Client: How does a binder grip a surface where hydrophobic side chains lie right beside charged ones? Covering the first kind risks stripping water from the second. My target is a molybdopterin-guanine dinucleotide biosynthesis protein B (MobB) domain-containing protein from Bacillales, and I have a 92-residue minibinder.

Target sequence: MAVVKPFVFQVVGYQNRGKTTFIKKVIEKLRKVKVEVAVLKHHGHGGKPDIANLKDSHNHFQAGAVASLVEGDGTMELLGNLNAGASITELIQLLGLFHPDVILIEGYKQEDFPKVILIKEESDLILLETLLNVKAAIAWPECLERTMNHATVPVFPLDADLFFEWFLERILEWHNARSIVLRKMDEGDQ

Starting binder: MSEREKVMEFIKNQLRNVFRGQLKELIRRIREGEDGEMALNTAVSTIRFLIKHAAKEFKLSKEEVEELEKLFESMKKEFEEAKEIVEEEVRS

Backbone model:
């Protein structure tokens, strides 16, 4: 495992609150400043994640292999049966093998990592009171004002530019701004 | 109260709500042994970003932004005082 631990940050909210789209936008912005990101997602509908359009690695896994890994041309695909389930800590450690600066977690609302809550409706506001370690909220336009009146954490609009500026500072704080900033500036220029 | 005054009071109320949350977080971080300057910078930058957001979203005038900057300076002084008090507490 690398000497530097990744900054683990959750993006949470009820179903259909825009978590996936928001995470994709954050990844795109982080890539532009050479911050490396890994993603962990909880499949919250129950059952196994959908596995589609697979060939050789899927065949070995379907035949009963506990795990299969296909590597080529600088990428890999890993399928695994976690049996009684892996802890979130084990999954984070697995992603740590890629040496990310940040691990974004979609879901796992009840975990206590720093998190942002996506709020679309007034009924979502309860999450600000019941979830652990909430650092910010992202509000849909219809609920922005209500969320701002309710929250004691920063509230950003769904269009994430200001959130990203704020979030990047949280990442730098985590990594001891000197070491992370110096490494990234040496690689990508000032 | 004019519409602009209502907008400003709404913005100030939000800033005060977040200020209280950030102050609590600043104190907690220092008590848990985190670097006080880093914790202070988080609190200060969070309020600053909210003012930038409000100025853009509500198309605030120069005078309105200056009014929020004045509130910000007051909040910054309170963060600094809290940091000093808690750091003395932890050292003793």
């Amino acid at each position: 495992m690398a000497v530097v631990k990744p900054f683990v940050f959750q993006v949470v909210g009820y179903q259909n609150r825009g978590k996936t789209t928001f995470i994709k936008k954050v990844i795109e912005k982080l890539r532009k400043v050479k911050v490396e990101v890994a993603v962990l997602k909880h499949h919250g509908h129950g059952g196994k994640p959908d596995i589609a359009n697979l060939k050789d690695s899927h065949n070995h896994f379907q035949a009963g292999a506990v795990a299969s890994l296909v590597e080529g041309d600088g990428t890999m695909e890993l399928l695994g049966n976690l049996n009684a389930g892996a802890s979130i800590t084990e999954l984070i450690q697995l992603l740590g093998l890629f040496h990310p600066d940040v691990i974004l977690i979609e879901g796992y609302k009840q975990e206590d990592f720093p998190k942002v809550i996506l709020i679309k409706e007034e009924s979502d506001l309860i999450l600000l009171e019941t979830l652990l370690n909430v650092k910010a909220a992202i509000a849909w336009p219809e609920c922005l004002e209500r969320t701002m009146n309710h929250a004691t954490v920063p509230v950003f609009p769904l269009d994430a530019d200001l959130f990203f500026e704020w979030f990047l500072e949280r990442i730098l704080e985590w990594h001891n701004a000197r070491s992370i900033v110096l490494r990234k500036m040496d690689e990508g220029d000032q | 109260m004019s519409e602009r005054e209502k907008v400003m009071e709404f913005i100030k109320n939000q800033l005060r709500n977040v200020f209280r949350g950030q102050l609590k977080e600043l104190i907690r971080r220092i008590r848990e042994g985190e670097d006080g300057e880093m914790a202070l910078n988080t609190a200060v930058s969070t309020i600053r970003f909210l003012i930038k957001h409000a100025a853009k979203e509500f198309k605030l005038s120069k005078e309105e932004v200056e009014e929020l900057e004045k509130l910000f300076e007051s909040m910054k002084k309170e963060f600094e005082e809290a940091k000093e008090i808690v750091e003395e507490e932890v050292r003793s």

Consultant: The binder's first two helices lie against target helices, a short strand and nearby loops. Every structure and binding outcome here comes from computational prediction, not measurement.

Client: What does Val18Ala do in the binder's first helix?

Consultant: Predicted affinity decreases sharply. Val18 rests against the target's Val153 and Pro154, and with alanine the binder has no reliable placement. A lone methyl group probably leaves this hydrophobic patch underfilled.

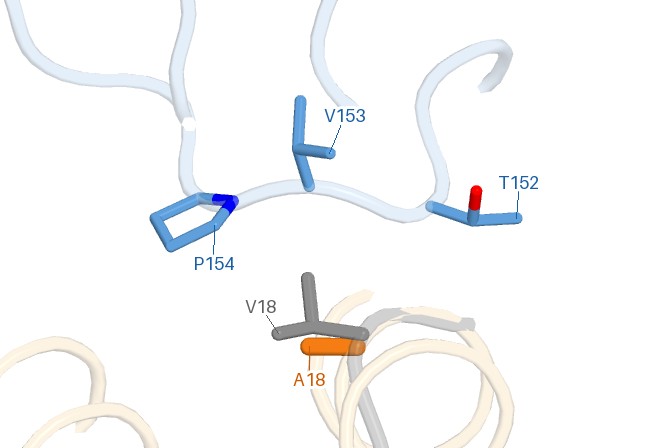
Val18Ala near target Thr152, Val153 and Pro154, with the old side chain gray, the new one orange and target residues blue. Each close-up shows one of several predicted models, with close polar atoms joined by dashes; the text follows the consensus of the predictions, so the two can differ.

Client: And Asn17Leu, next door?

Consultant: That is predicted to be very harmful. Asn17 hydrogen-bonds to the backbone of target Asn149, while the mutant yields no convincing complex. Leucine is similar in size but cannot make that bond, which may explain the loss.

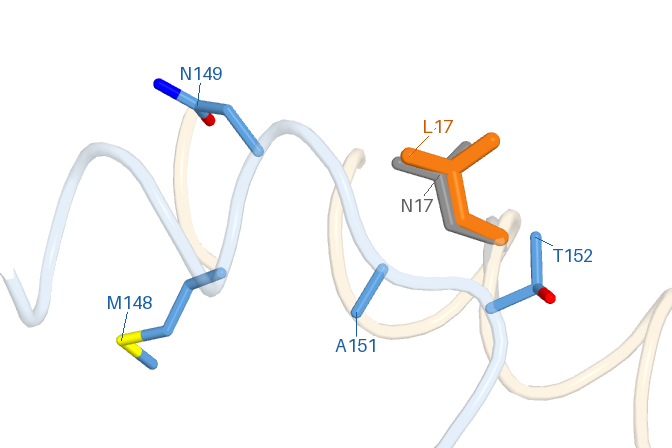
Asn17Leu beside target Met148, Asn149, Ala151 and Thr152.

Client: What about His53Phe in the second helix?

Consultant: It is predicted to be harmless, with no real gain, so histidine stays. Either ring contacts target Pro157 and Leu162, suggesting that histidine's polar atoms contribute little here.

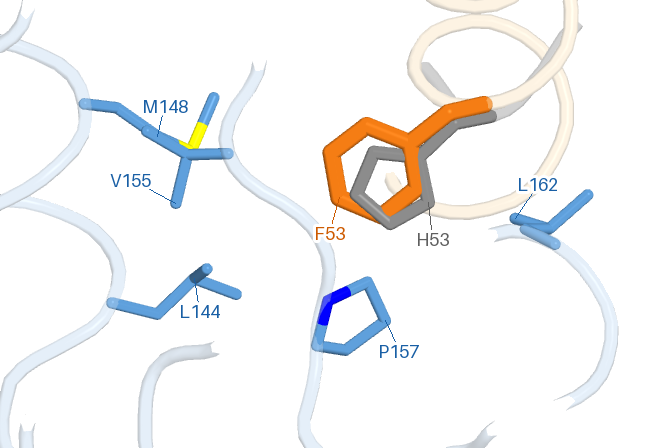
His53Phe with target Pro157, Leu162 and their neighbors.

Client: How does Val18Arg fare?

Consultant: It badly underperforms the starting design in silico. Valine's fit against target Val153 and Pro154 gives way to an uncertain binding mode. Where alanine seems too small, arginine is probably too long and too polar.

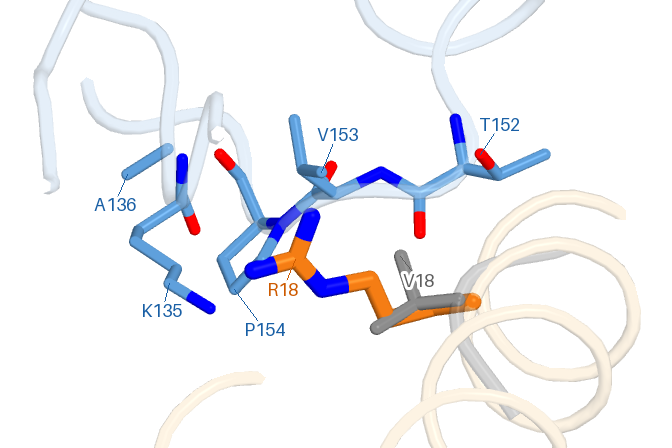
Val18Arg near target Lys135, Val153 and Pro154.

Client: Suppose we combine Asn17Ser/Lys52Ala.

Consultant: The pair is computed to be strongly unfavorable. It removes the amide that bonds to target Asn149 and the second-helix lysine that forms a salt bridge with target Glu165, and no dependable complex emerges. Either replacement, or both, could be responsible.

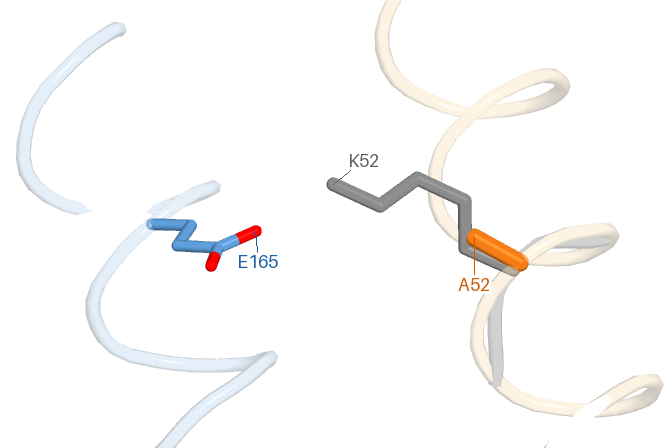
Lys52Ala opposite target Glu165.

Client: And Gln14Ser/Thr42Ser?

Consultant: Predicted affinity increases greatly, making this the best design so far. In the first helix, Ser14 keeps glutamine's contact with target Met148 and adds a hydrogen bond to its backbone. In the second, Thr42 touches target Arg170 and hydrogen-bonds to Glu173, whereas Ser42 hydrogen-bonds to both. Small hydroxyl side chains may suit these close approaches, though neither replacement can be credited alone. Both carry forward.

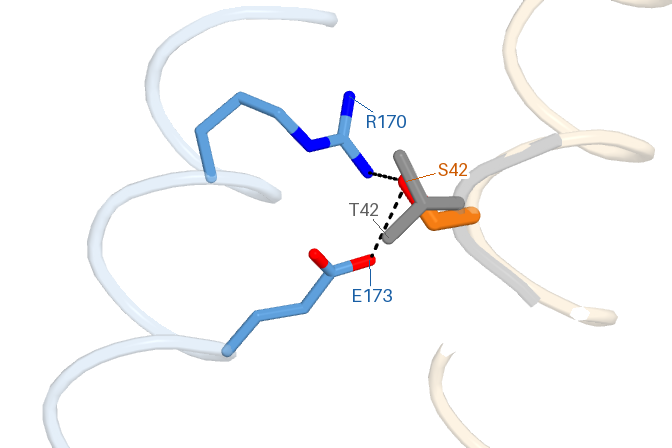
Thr42Ser with target Arg170 and Glu173.

Client: On that background, what does Phe49Ile do?

Consultant: It is expected to enhance affinity, and it is kept. Phe49, in the second helix, lies against target Glu165, Trp166 and Glu169; isoleucine retains Glu165 and Trp166. Perhaps the smaller side chain covers the tryptophan without pressing a ring against acidic Glu169.

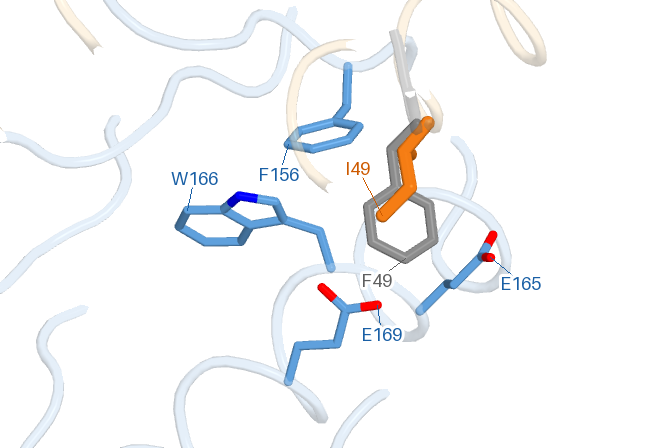
Phe49Ile among target Phe156, Glu165, Trp166 and Glu169.

Client: What happens with Asn17Glu/Arg29Lys?

Consultant: This mutant is expected to reduce affinity severely. Beforehand, Asn17 bonds to the backbone of target Asn149, and Arg29, also in the first helix, pairs with target Glu173. Afterwards the binder's position is unresolved. Lysine preserves the positive charge while glutamate loses asparagine's hydrogen-bond donor, so I suspect position 17, but the effects are not separated.

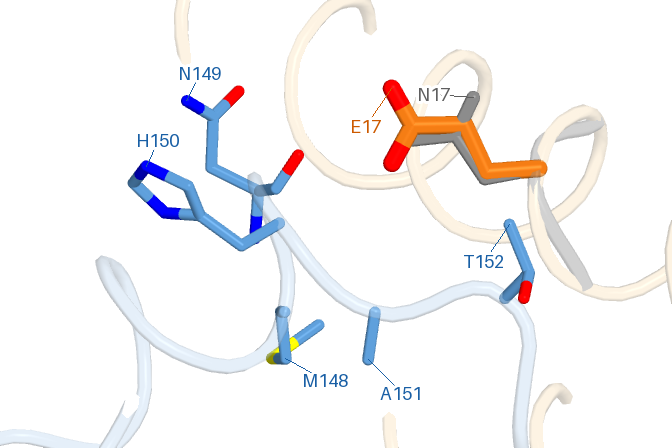
Asn17Glu beside the target stretch from Met148 to Thr152.

Client: What about Ser74Glu in the third helix?

Consultant: Predicted affinity is essentially unchanged, and serine stays. Neither side chain makes a lasting contact with the target.

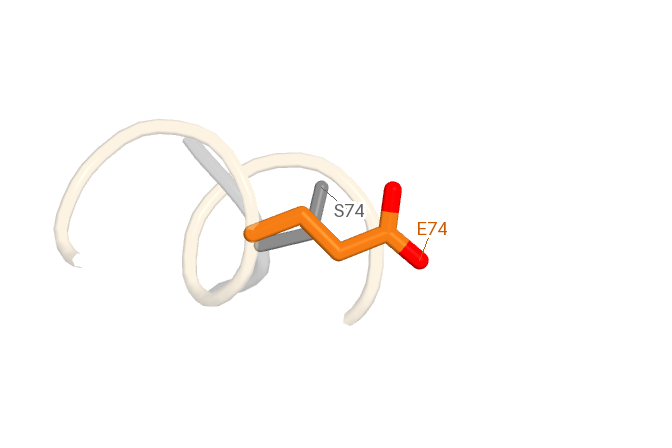
Ser74Glu, with no target residue close enough to draw.

Client: And Ile49Asn?

Consultant: It is computed to be highly unfavorable. Ile49 leans on target Glu165 and Trp166, but with asparagine there is no trustworthy bound arrangement. A polar amide probably gives up water here without finding a compensating partner.

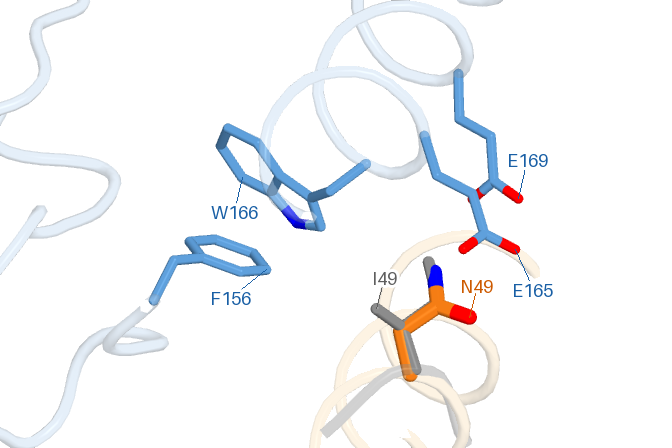
Ile49Asn near target Phe156, Glu165, Trp166 and Glu169.

Client: How does Leu50Ile compare?

Consultant: It performs about level with the best design so far in silico and is not adopted. This second-helix position keeps its contact with target Pro154 and adds Phe156, which the binder's Ile49 now touches too. Extra contacts do not necessarily bring a predicted gain.

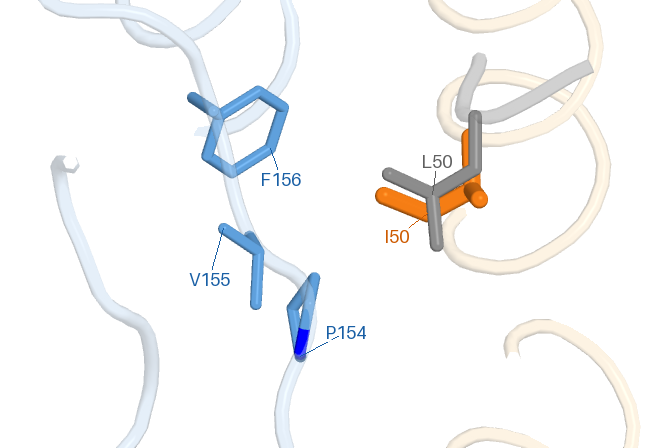
Leu50Ile alongside target Pro154, Val155 and Phe156.

Client: What of Ile49Arg/His53Trp?

Consultant: Together they are predicted to be very harmful. Ile49 normally meets target Glu165 and Trp166, and His53 at this stage meets target Phe156 and Leu162; the mutant settles into no clear position. Despite the nearby glutamates, arginine may be a poor cover for Trp166, and the new tryptophan may crowd its neighbors. Their shares of the loss are unknown.

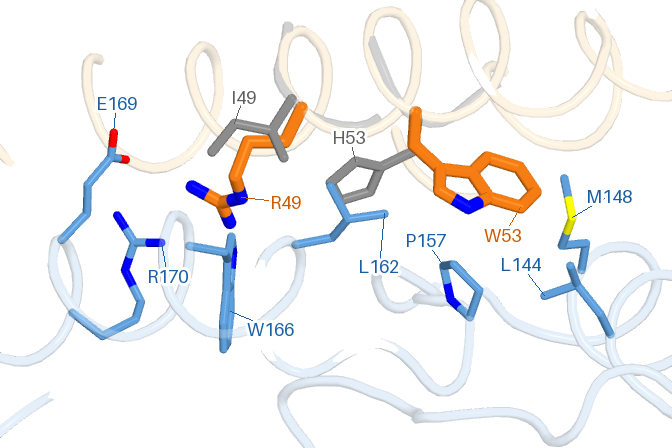
Ile49Arg/His53Trp with target residues including Pro157, Leu162, Trp166 and Glu169.

Client: What does Thr46Tyr do?

Consultant: Predicted affinity decreases steeply. From the middle of the second helix, Thr46 nestles against target Pro154 and Trp166 and hydrogen-bonds to that tryptophan. With tyrosine, the complex is poorly defined. It also has a hydroxyl, but at the end of a large ring that probably cannot fit the same space.

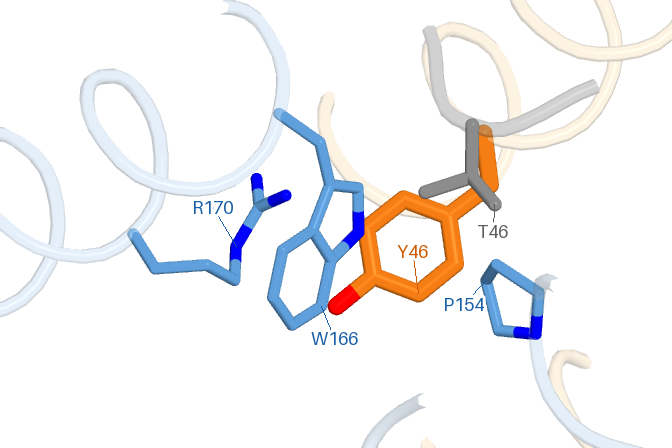
Thr46Tyr near target Pro154, Trp166 and Arg170.

Client: And Ser42Asp?

Consultant: It underperforms by a wide margin in silico. Serine's hydrogen bonds to target Arg170 and Glu173 are exchanged for a salt bridge to Arg170 and a negative charge close to Glu173. Farther away, binder Glu57 loses target Leu144, and binder Phe58 loses target Met148. Repulsion plausibly outweighs the new attraction and shifts the helix.

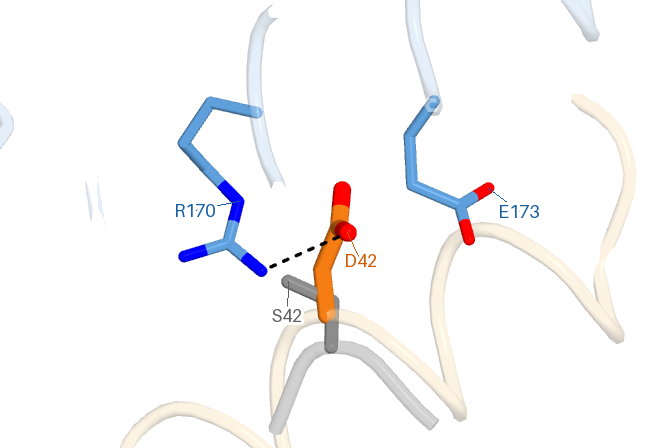
Ser42Asp with target Arg170 and Glu173.

Client: How about His53Val?

Consultant: That replacement is predicted to be helpful and joins the best design so far. Valine keeps histidine's contacts with target Phe156 and Leu162 and adds Pro157. Binder Lys52 also reaches target Leu162, and binder Glu57 reaches target Pro157. Since phenylalanine makes no difference on the starting background, compact shape may matter more than hydrophobicity alone.

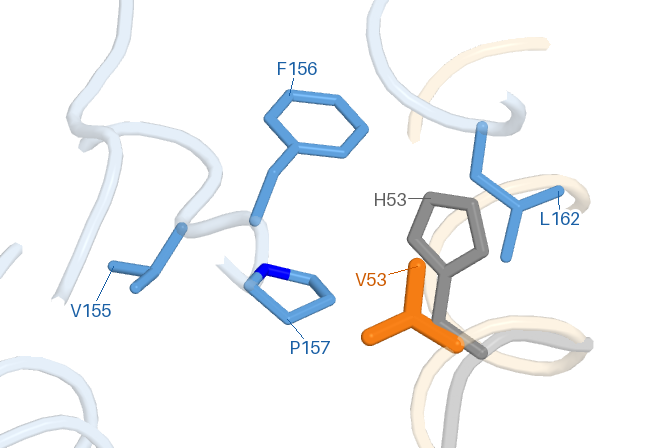
His53Val among target Val155, Phe156, Pro157 and Leu162.

Client: With Val53 in place, what does Ser74Glu do?

Consultant: It is computed to be neutral and is left out. Position 74 still has no stable target partner. Binder Met38 loses touch with target Asn176, at no evident cost.

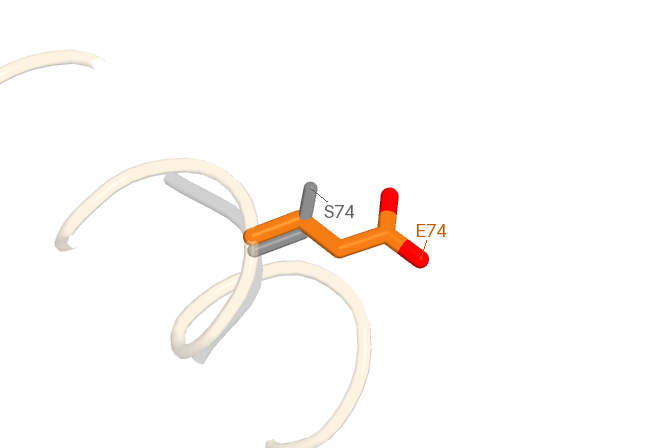
Ser74Glu on the binder, with no target residue within drawing range.

Client: What about Glu57Ile in the second helix?

Consultant: Predicted affinity hardly moves, so glutamate remains. Both side chains lie against target Leu144 and Pro157, suggesting that glutamate's carbon stem already supplies what this contact needs. Binder Lys52 also slips away from target Leu162.

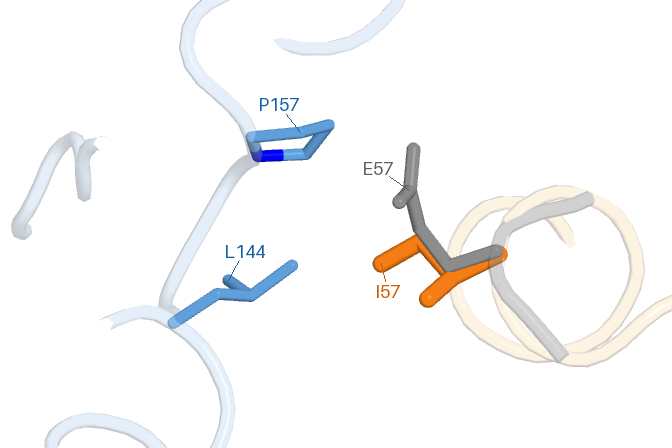
Glu57Ile beside target Leu144 and Pro157.

Client: And Leu50Val?

Consultant: It is predicted to be harmless but no improvement, and leucine stays. Leu50 now touches target Pro154 and Phe156, whereas valine reaches only Pro154. Binder Ile49 picks up Phe156, perhaps compensating, while binder Val53 loses target Pro157.

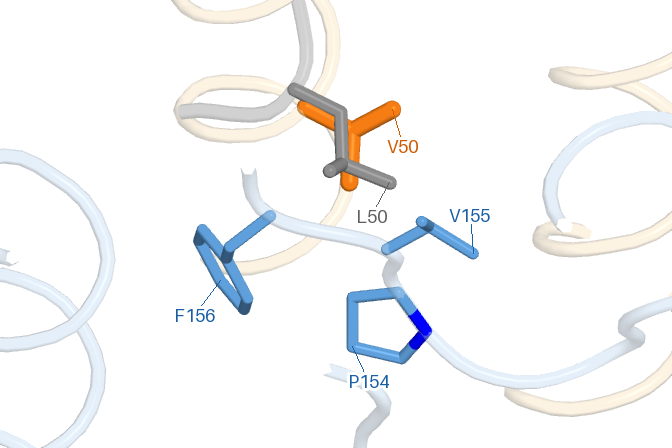
Leu50Val alongside target Pro154, Val155 and Phe156.

Client: Which design ranks highest overall?

Consultant: The one carrying Gln14Ser/Thr42Ser/Phe49Ile/His53Val. It far outperforms the start in silico, and its interface is predicted with confidence.

Its sequence is: MSEREKVMEFIKNSLRNVFRGQLKELIRRIREGEDGEMALNSAVSTIRILIKVAAKEFKLSKEEVEELEKLFESMKKEFEEAKEIVEEEVRS

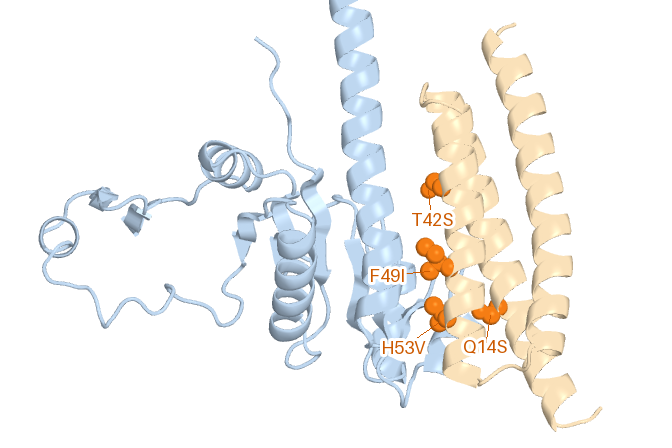
The whole final complex, with the target pale blue, the binder pale orange and side chains that differ from the start as orange spheres.

Client: So what does this target want from a binder?

Consultant: The predictions favor compact hydrophobic side chains along the nonpolar patch: binder Val18 against target Val153 and Pro154, Ile49 against target Trp166, and Val53 against target Phe156, Pro157 and Leu162. Binder position 50 accepts leucine, isoleucine or valine, and position 57 accepts glutamate or isoleucine.

They also favor small, neutral hydrogen-bonding residues: binder Thr46 at target Trp166, and the jointly introduced Ser14 and Ser42, the former at the target's Met148 backbone and the latter at its Arg170 and Glu173. Binder Asn17 appears worth keeping, since every mutant lacking it fares far worse, although its backbone bond is not among the final design's contacts. Around these, binder Glu25, Arg29, Lys52 and Lys56 form modelled salt bridges with target Lys135, Glu173, Glu165 and Asp159 respectively, though their individual value is untested.

The predictions argue against shrinking or charging binder position 18, making 49 polar, or placing a bulky ring at 46. They also disfavor an acid at 42, where a side chain that pairs with the target's arginine must sit beside its glutamate as well.